# Editing a minibinder against a Stappiaceae nucleotidyltransferase

The target is a predicted nucleotidyltransferase from Stappiaceae.

Target sequence: MSEQTTAYLSARVPAQLRNRFKSLAARKGAKVQELLNEIIEEYVAREDRPAVTATEAIKALRNLRPDLEAAGIAHLYLFGSVARGEARPDSDVDLAYMPSPKASLSLIDLGRLTQKIAQALGQTTEIDLVPFASLKPHVRETAEADMISVF

Starting minibinder sequence: SFLTKKEKEKAKEEGAQFLKDNAPDDAAEKTRQLKEQYAKDVDKITTKAQLRFLMRTFLRVFRKTIN

Modelled complex:
Amino acid sequence: MSEQTTAYLSARVPAQLRNRFKSLAARKGAKVQELLNEIIEEYVAREDRPAVTATEAIKALRNLRPDLEAAGIAHLYLFGSVARGEARPDSDVDLAYMPSPKASLSLIDLGRLTQKIAQALGQTTEIDLVPFASLKPHVRETAEADMISVF
Amino acid sequence: SFLTKKEKEKAKEEGAQFLKDNAPDDAAEKTRQLKEQYAKDVDKITTKAQLRFLMRTFLRVFRKTIN
Repeated sequence: MSEQTTAYLSARVPAQLRNRFKSLAARKGAKVQELLNEIIEEYVAREDRPAVTATEAIKALRNLRPDLEAAGIAHLYLFGSVARGEARPDSDVDLAYMPSPKASLSLIDLGRLTQKIAQALGQTTEIDLVPFASLKPHVRETAEADMISVF
Repeated sequence: SFLTKKEKEKAKEEGAQFLKDNAPDDAAEKTRQLKEQYAKDVDKITTKAQLRFLMRTFLRVFRKTIN
């Protein structure tokens, strides 16, 4: 797209919000139009991105298998909207795991692993990684109906 | 920026209060376990960025395992 056509986009906003936005732009050394354009571009880019597919997720997760096993994950399952082929661009990637014998993953461990997985899937994707045995009953029943064994 | 001891204790109190306000009564053991794990993990971290990340993980686990 090399077209340099511009158009008017306007909205009424609370005056205090407008004044605060102008002040923030000035602090950054940016014109109000420049800051607004950046925000709009980021929003459109985020909303226009393709949804994560099950095939894409499984490939990335299998590439990470050595790291996931080293952290104490013996089995990994994909479930939810990505597994059903119903994911939207803002859908989370829902993962459940079985730990290795005697492994115990902290919230810090889970956070670190989800960040690594998100980075492999483009960093804007939210990852939910939880122990399968800890899923509440109706979530587990749904997951068992649609889950895909990753490894 | 680094976390103070006071900020860590406040974070633990806020996590405990969140579970009190939002966890269903029939999830008491899972709630107790998550509360303990969160408190242990808060004690292990040193920065505010780590705390924000830990809080996000705490909420994700809560939603899938408790509520």

Every structure and binding effect described here is a computational prediction, not a measurement.

## Helices 2 and 3 against the target

Round 1 makes two edits to the binder, D41S and L54I. In helix 2, D41 hydrogen-bonds to the backbone of target L107 and rests against target I108, while L54 meets that same leucine from helix 3. Relative to the baseline, the best design so far and here the starting one, the pair is predicted to bind far worse. No reliable complex emerges, and the edits are dropped. Serine may be too short to reach the target backbone, but the altered branching at position 54 could also contribute.

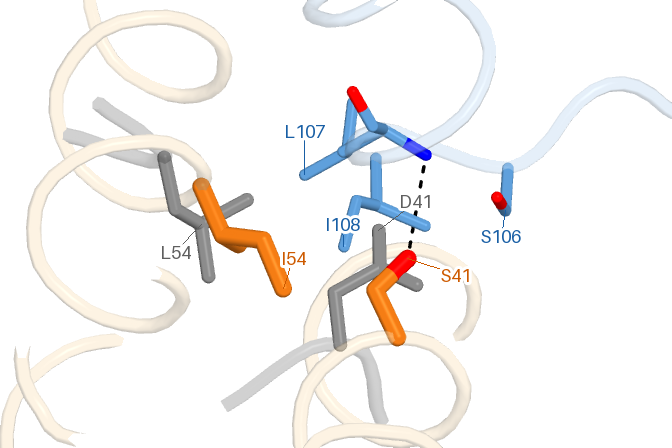
D41S and L54I beside target S106, L107 and I108, with old side chains gray, new ones orange and target residues blue. Each close-up shows one of several predicted models, with close polar atoms joined by dashes; some don't hold up in repeat predictions, and the text doesn't count them.

Round 2 tries R63P in helix 3, where the backbone of R63 hydrogen-bonds to target K136. The predicted effect on binding is strongly negative, and the binder cannot be placed with confidence. Proline lacks an amide hydrogen and restricts the backbone, so it plausibly distorts this end of the helix.

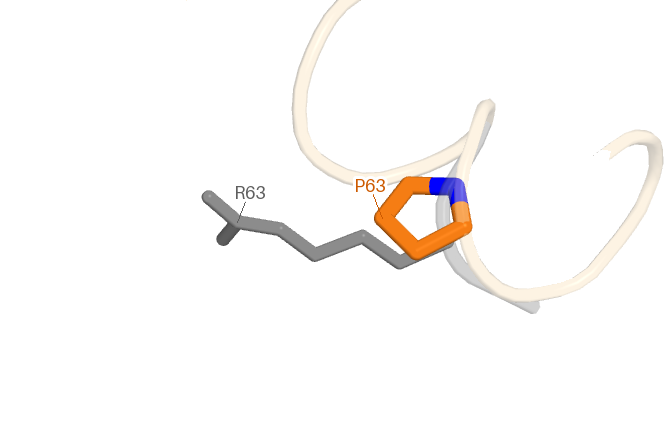
The R63P edit, with no target residue near enough to be drawn.

Round 3 combines A39F and T57I. Binder A39, in helix 2, has no stable contact with the target, whereas T57, in helix 3, lies against target L107, L110 and G111. The computed verdict is detrimental, so the baseline stands. I57 keeps target L107 and G111 but loses L110. Binder Q37 gains a hydrogen bond to the backbone of target L105, but binder K44 leaves target I108 and binder K64 loses its backbone bond to target K136. The bulkier isoleucine may shift the helices, although A39F cannot be ruled out.

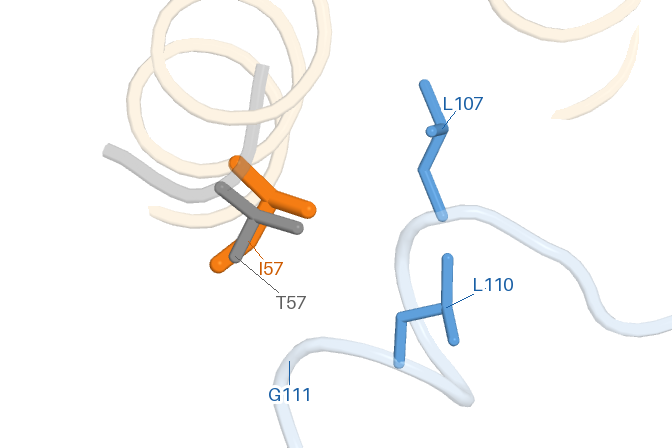
T57I with target L107, L110 and G111.

Round 4 pairs D41R with K64G. D41 holds the backbone of target L107. K64, in helix 3, forms salt bridges with target D94 and D128, touches target V130 and bonds backbone to backbone with target K136. In terms of predicted binding, this is a large step backward, leaving no dependable pose. Either edit could explain it: arginine reverses the charge at 41, and glycine both removes the salt bridges and tends to loosen a helix.

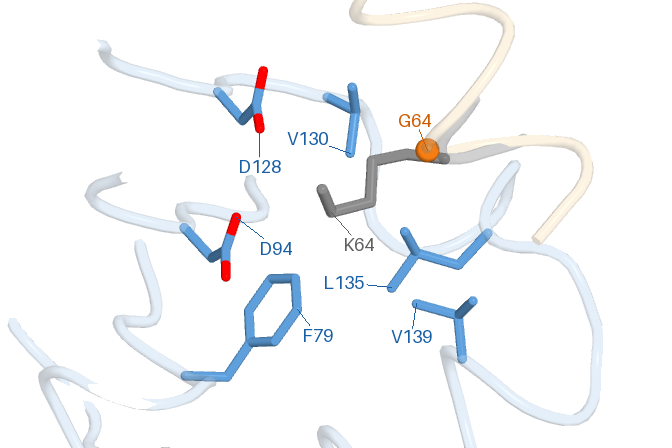
K64G overlaid on the baseline pose, near target D94, D128 and V130.

Round 5 tests I45G and T57L. I45, in the loop between helices 2 and 3, leans on target I108, and T57 faces target L107, L110 and G111. The variant is expected to bind far worse than the baseline, and its position on the target is uncertain. Glycine gives up a hydrophobic side chain and leucine may crowd the space beside target G111, but the two effects cannot be separated.

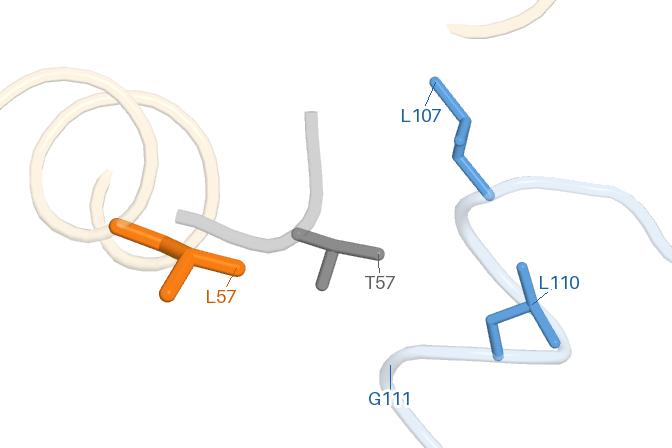
T57L overlaid on the baseline pose, with target L107, L110 and G111.

Round 6 introduces D41W and N67I. D41 sits against target L107 and I108, and N67, at the binder's C terminus, uses its backbone to hydrogen-bond to target K136. The modelled effect on binding is sharply negative, with no convincing complex. Tryptophan cannot accept a hydrogen bond as aspartate does, which may matter, though N67I could share the blame.

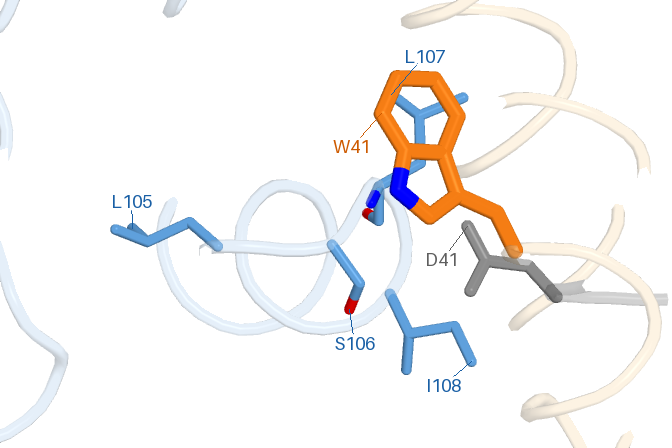
D41W with target L105, S106, L107 and I108.

## Around target L107 and the acidic patch

Round 7 applies Y38W and T46K, still to the starting design. Y38, in helix 2, touches target L107, while the loop residue T46 has no lasting target contact. The prediction judges the pair beneficial, and it becomes the baseline. W38 still touches target L107, and K46 finds no steady partner. Binder K30 adds packing against target S134, and binder L54 against target I108. This round alone cannot tell which edit helps.

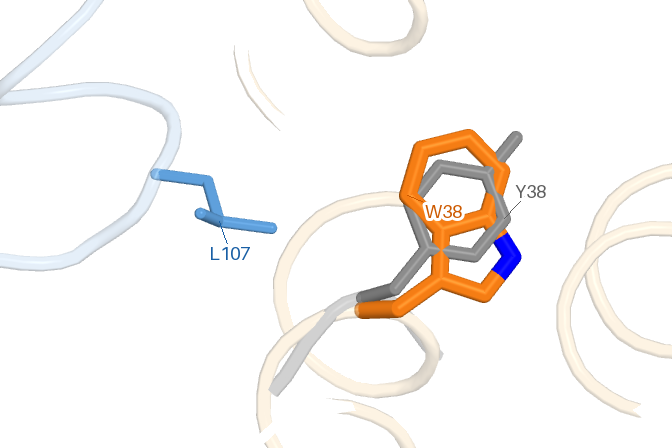
Y38W beside target L107.

Round 8 makes K30T and F58W. K30, in helix 2, touches target S134 and hydrogen-bonds to its backbone, but also lies near the like charge of target R140. F58, in helix 3, contacts target L107. For predicted binding, the pair is a major step back from the baseline and yields no trustworthy pose. Threonine would ease any repulsion yet may fall short of target S134, and tryptophan may be too large for position 58.

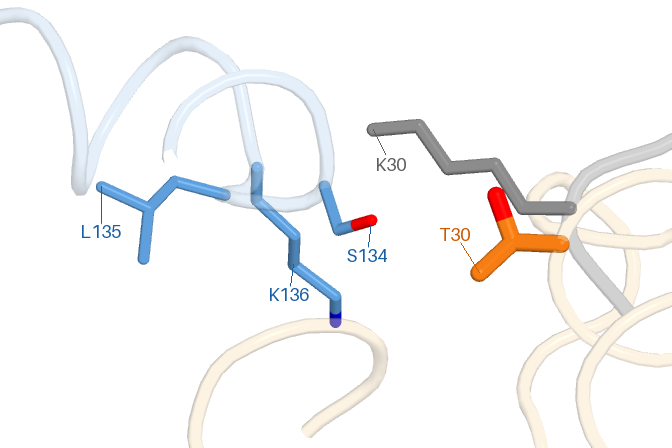
K30T with target S134, L135 and K136.

Round 9 tries D41V with K64H. D41 engages target L107 and I108. K64 pairs with target D94 and D128, bonds to the backbone of target K136, and in this baseline nestles among target F79, V130 and V139. Relative to the baseline, the variant is predicted to bind far worse, and no clear binding mode appears. Valine offers no side-chain hydrogen bond, and the shorter, mostly neutral histidine is probably a poor match for two aspartates.

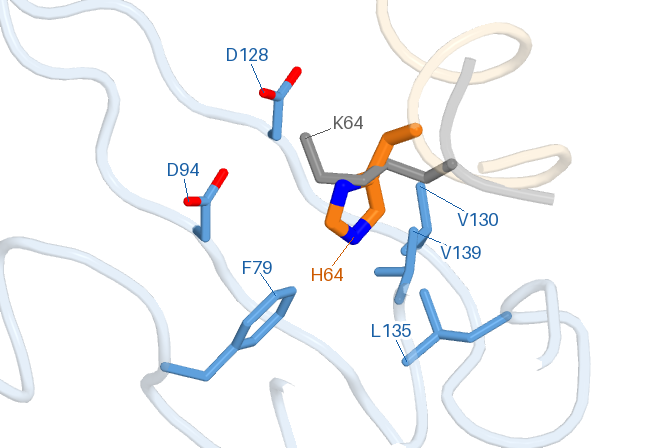
K64H overlaid on the baseline pose, among target F79, D94, D128, V130 and V139.

Round 10 makes the single edit W38Y, putting tyrosine back where tryptophan touches target L107. The predicted effect on binding is positive, so the baseline is now the starting sequence plus T46K. Y38 retains the contact, while binder D41 and L54 stop packing against target L107 and I108, respectively. Tyrosine therefore looks the better fit, and the gain in round 7 traces to T46K. The contacts do not explain why that lysine helps.

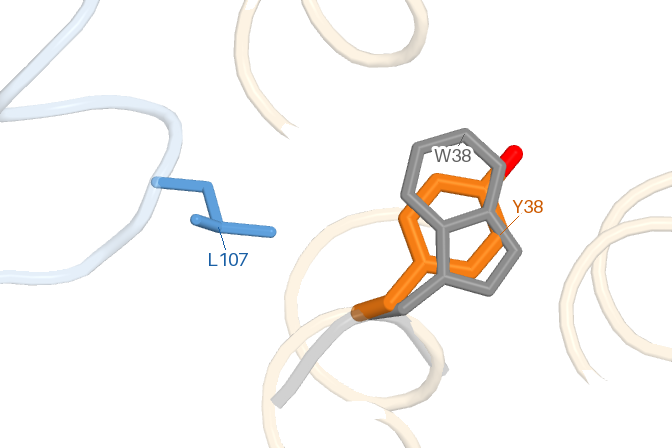
W38Y beside target L107.

Round 11 tests T57F, at a threonine that now touches only target L107. The computed verdict is severely detrimental, and the binder finds no settled position. Isoleucine, leucine and phenylalanine at 57 have all appeared in poorer variants, and this time the edit stands alone. A likely reading is that the helix passes too close to the target here for a larger hydrophobic group.

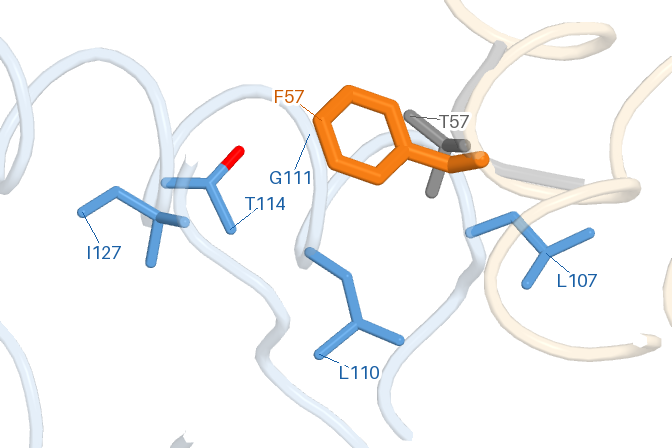
T57F with target L107, L110, G111, T114 and I127.

Round 12 combines Q37N and K64H. Q37, in helix 2, lies along target S106 and L107, and K64 bridges to target D94 and D128. In terms of modelled binding, the pair falls far behind the baseline. The shorter N37 loses steady contact. H64 touches target D128 and V130 and hydrogen-bonds to the former, but the salt bridges disappear, as do the backbone bonds from binder positions 63 and 64 to target K136. Binder D41 gains a bond to the backbone of target I108. Lost charge pairing is a plausible cause, with Q37N possibly adding to it.

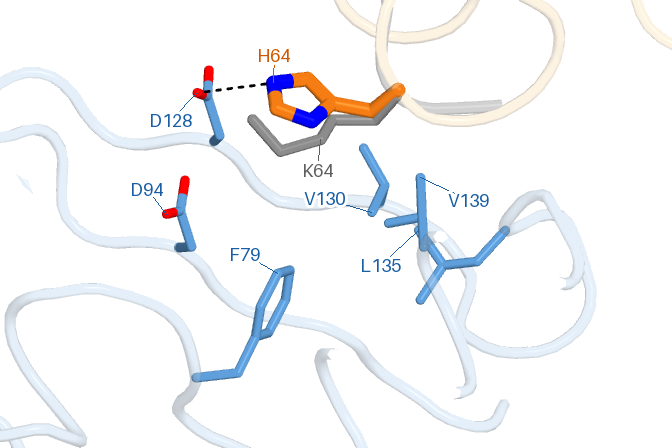
K64H with target D94, D128 and V130.

Round 13 makes D41N and K64E, at the residues that hold the target's L107 backbone and its D94 and D128 pair. The variant is expected to bind much worse than the baseline, and no credible complex forms. Glutamate would presumably be repelled by the aspartates, while asparagine keeps the shape of D41 but loses its charge.

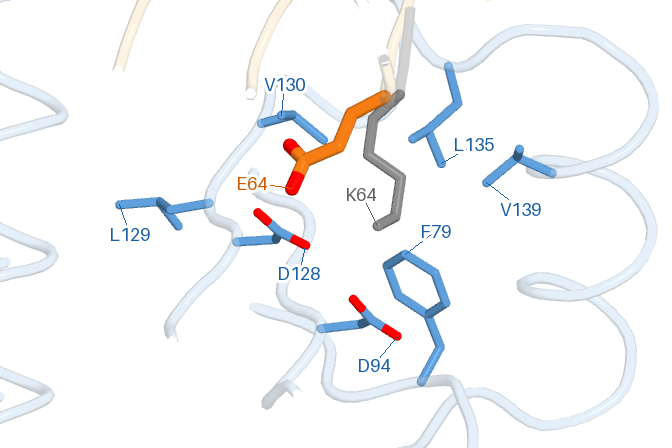
K64E overlaid on the baseline pose, near target D94, D128 and V130.

## Along helix 3

Round 14 tries L54F, where the leucine rests on target L107. The predicted effect on binding is strongly negative, even though F54 reaches both target L107 and I108. Other contacts rearrange: binder T57 picks up target L110, for example, but binder R60 loses its hydrogen bond to the backbone of target I127, and binder K30 its packing against target S134. Together with round 1, this suggests that leucine's particular shape matters at 54.

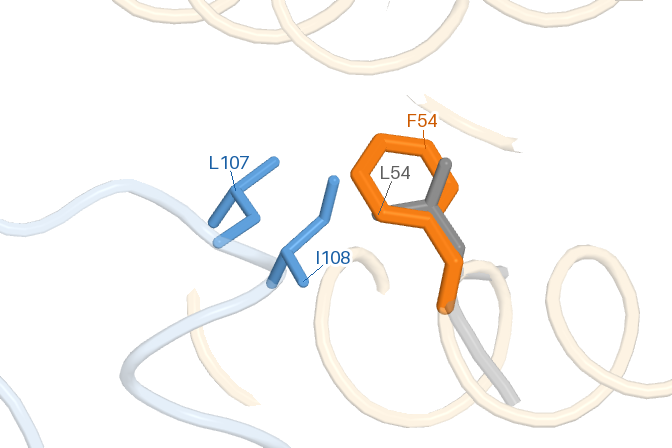
L54F with target L107 and I108.

Round 15 makes R52S, at an arginine with no persistent target contact. The predicted verdict is detrimental. Serine makes no steady contact either, so the contacts offer no explanation, though serine's weaker preference for helices may play a part.

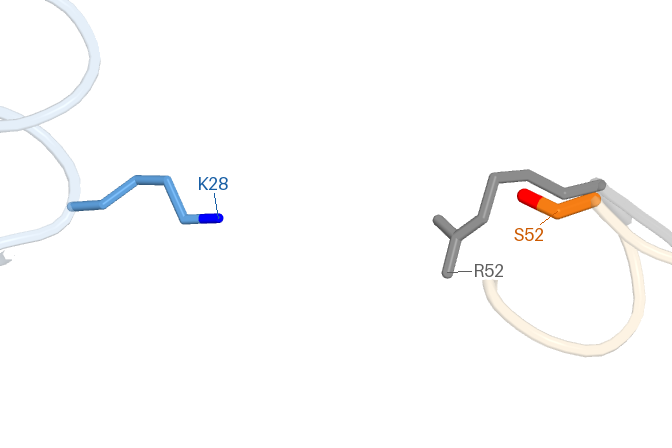
R52S with target K28.

Round 16 tests T65K, where the threonine sits against target S134. For computed binding, this is a large step backward, and the pose becomes unreliable. A long, positive side chain may fit poorly beside the target loop that carries K136.

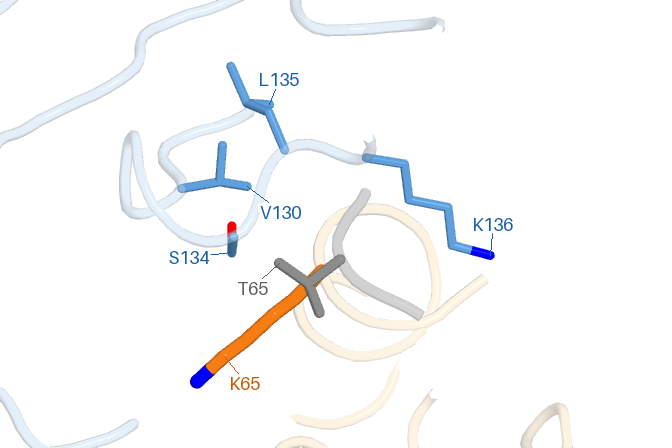
T65K with target V130, S134, L135 and K136.

Round 17 introduces F53H, replacing a ring that lies over target G111 and Q115. Relative to the baseline, the variant is predicted to bind about the same, and it is not kept. H53 has no stable contact, and binder R60 loses its bond to the backbone of target I127. The phenylalanine apparently contributes little.

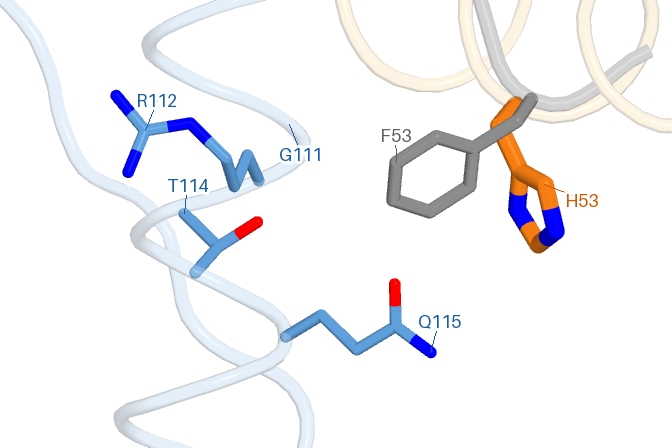
F53H with target G111, R112, T114 and Q115.

Round 18 pairs F53L with V61W. F53 touches target G111 and Q115, and V61 touches target L107. The predicted effect on binding is positive, and both edits join the baseline. L53 keeps the old contacts and adds target I108 and R112, while W61 extends from target L107 to L110, V130 and P131. Binder D41 gains a bond to the backbone of target I108, though binder K30 and Q37 shed some contacts. Leucine may follow the target helix more closely, and tryptophan may fill the space between that helix and the nearby strand, but neither can take sole credit.

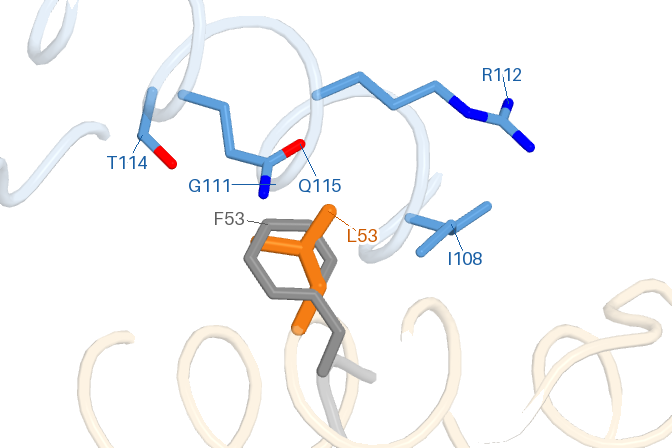
F53L with target I108, G111, R112, T114 and Q115.

## The interface as a whole

The best design carries T46K, F53L and V61W. It is predicted to bind far better than the starting design, and its interface is modelled with confidence.

Final sequence: SFLTKKEKEKAKEEGAQFLKDNAPDDAAEKTRQLKEQYAKDVDKIKTKAQLRLLMRTFLRWFRKTIN

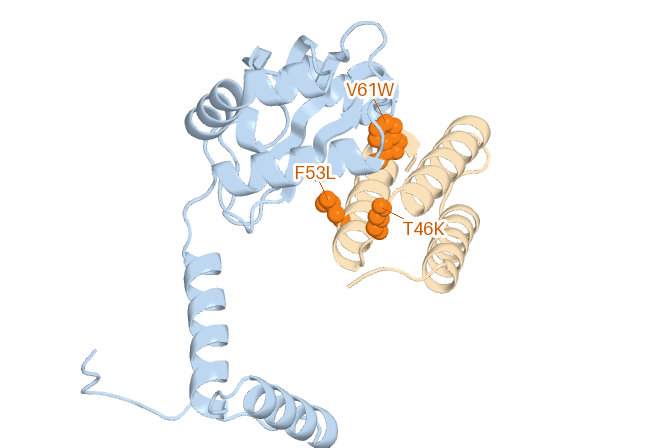
The final complex, with the target pale blue, the binder pale orange and the side chains changed from the start as orange spheres.

The predictions favor a binder that surrounds target L107 and I108 with a fitted, largely hydrophobic surface, here supplied by L34, Y38, I45, L53, L54 and W61. They prefer tyrosine to tryptophan at 38, leucine at 54 and a small threonine at 57, while a large aromatic at 61 does well alongside leucine at 53.

The favored polar anchors on the binder are D41, bonded to the backbone of target L107 and I108, and the long, positive R60 and K64, which together meet target D92, D94, E126 and D128. Every variant altering 41 or 64 is predicted to bind far worse, although each carries a second edit, and R60 is untested. Binder K30, T65 and the C-terminal backbone hold target S134 and K136, and binder K46 and R52 are favored despite lacking steady contacts.

The predictions argue against extra bulk at 54 or 57, proline at 63, lysine at 65, and giving up the charges at 41 and 64.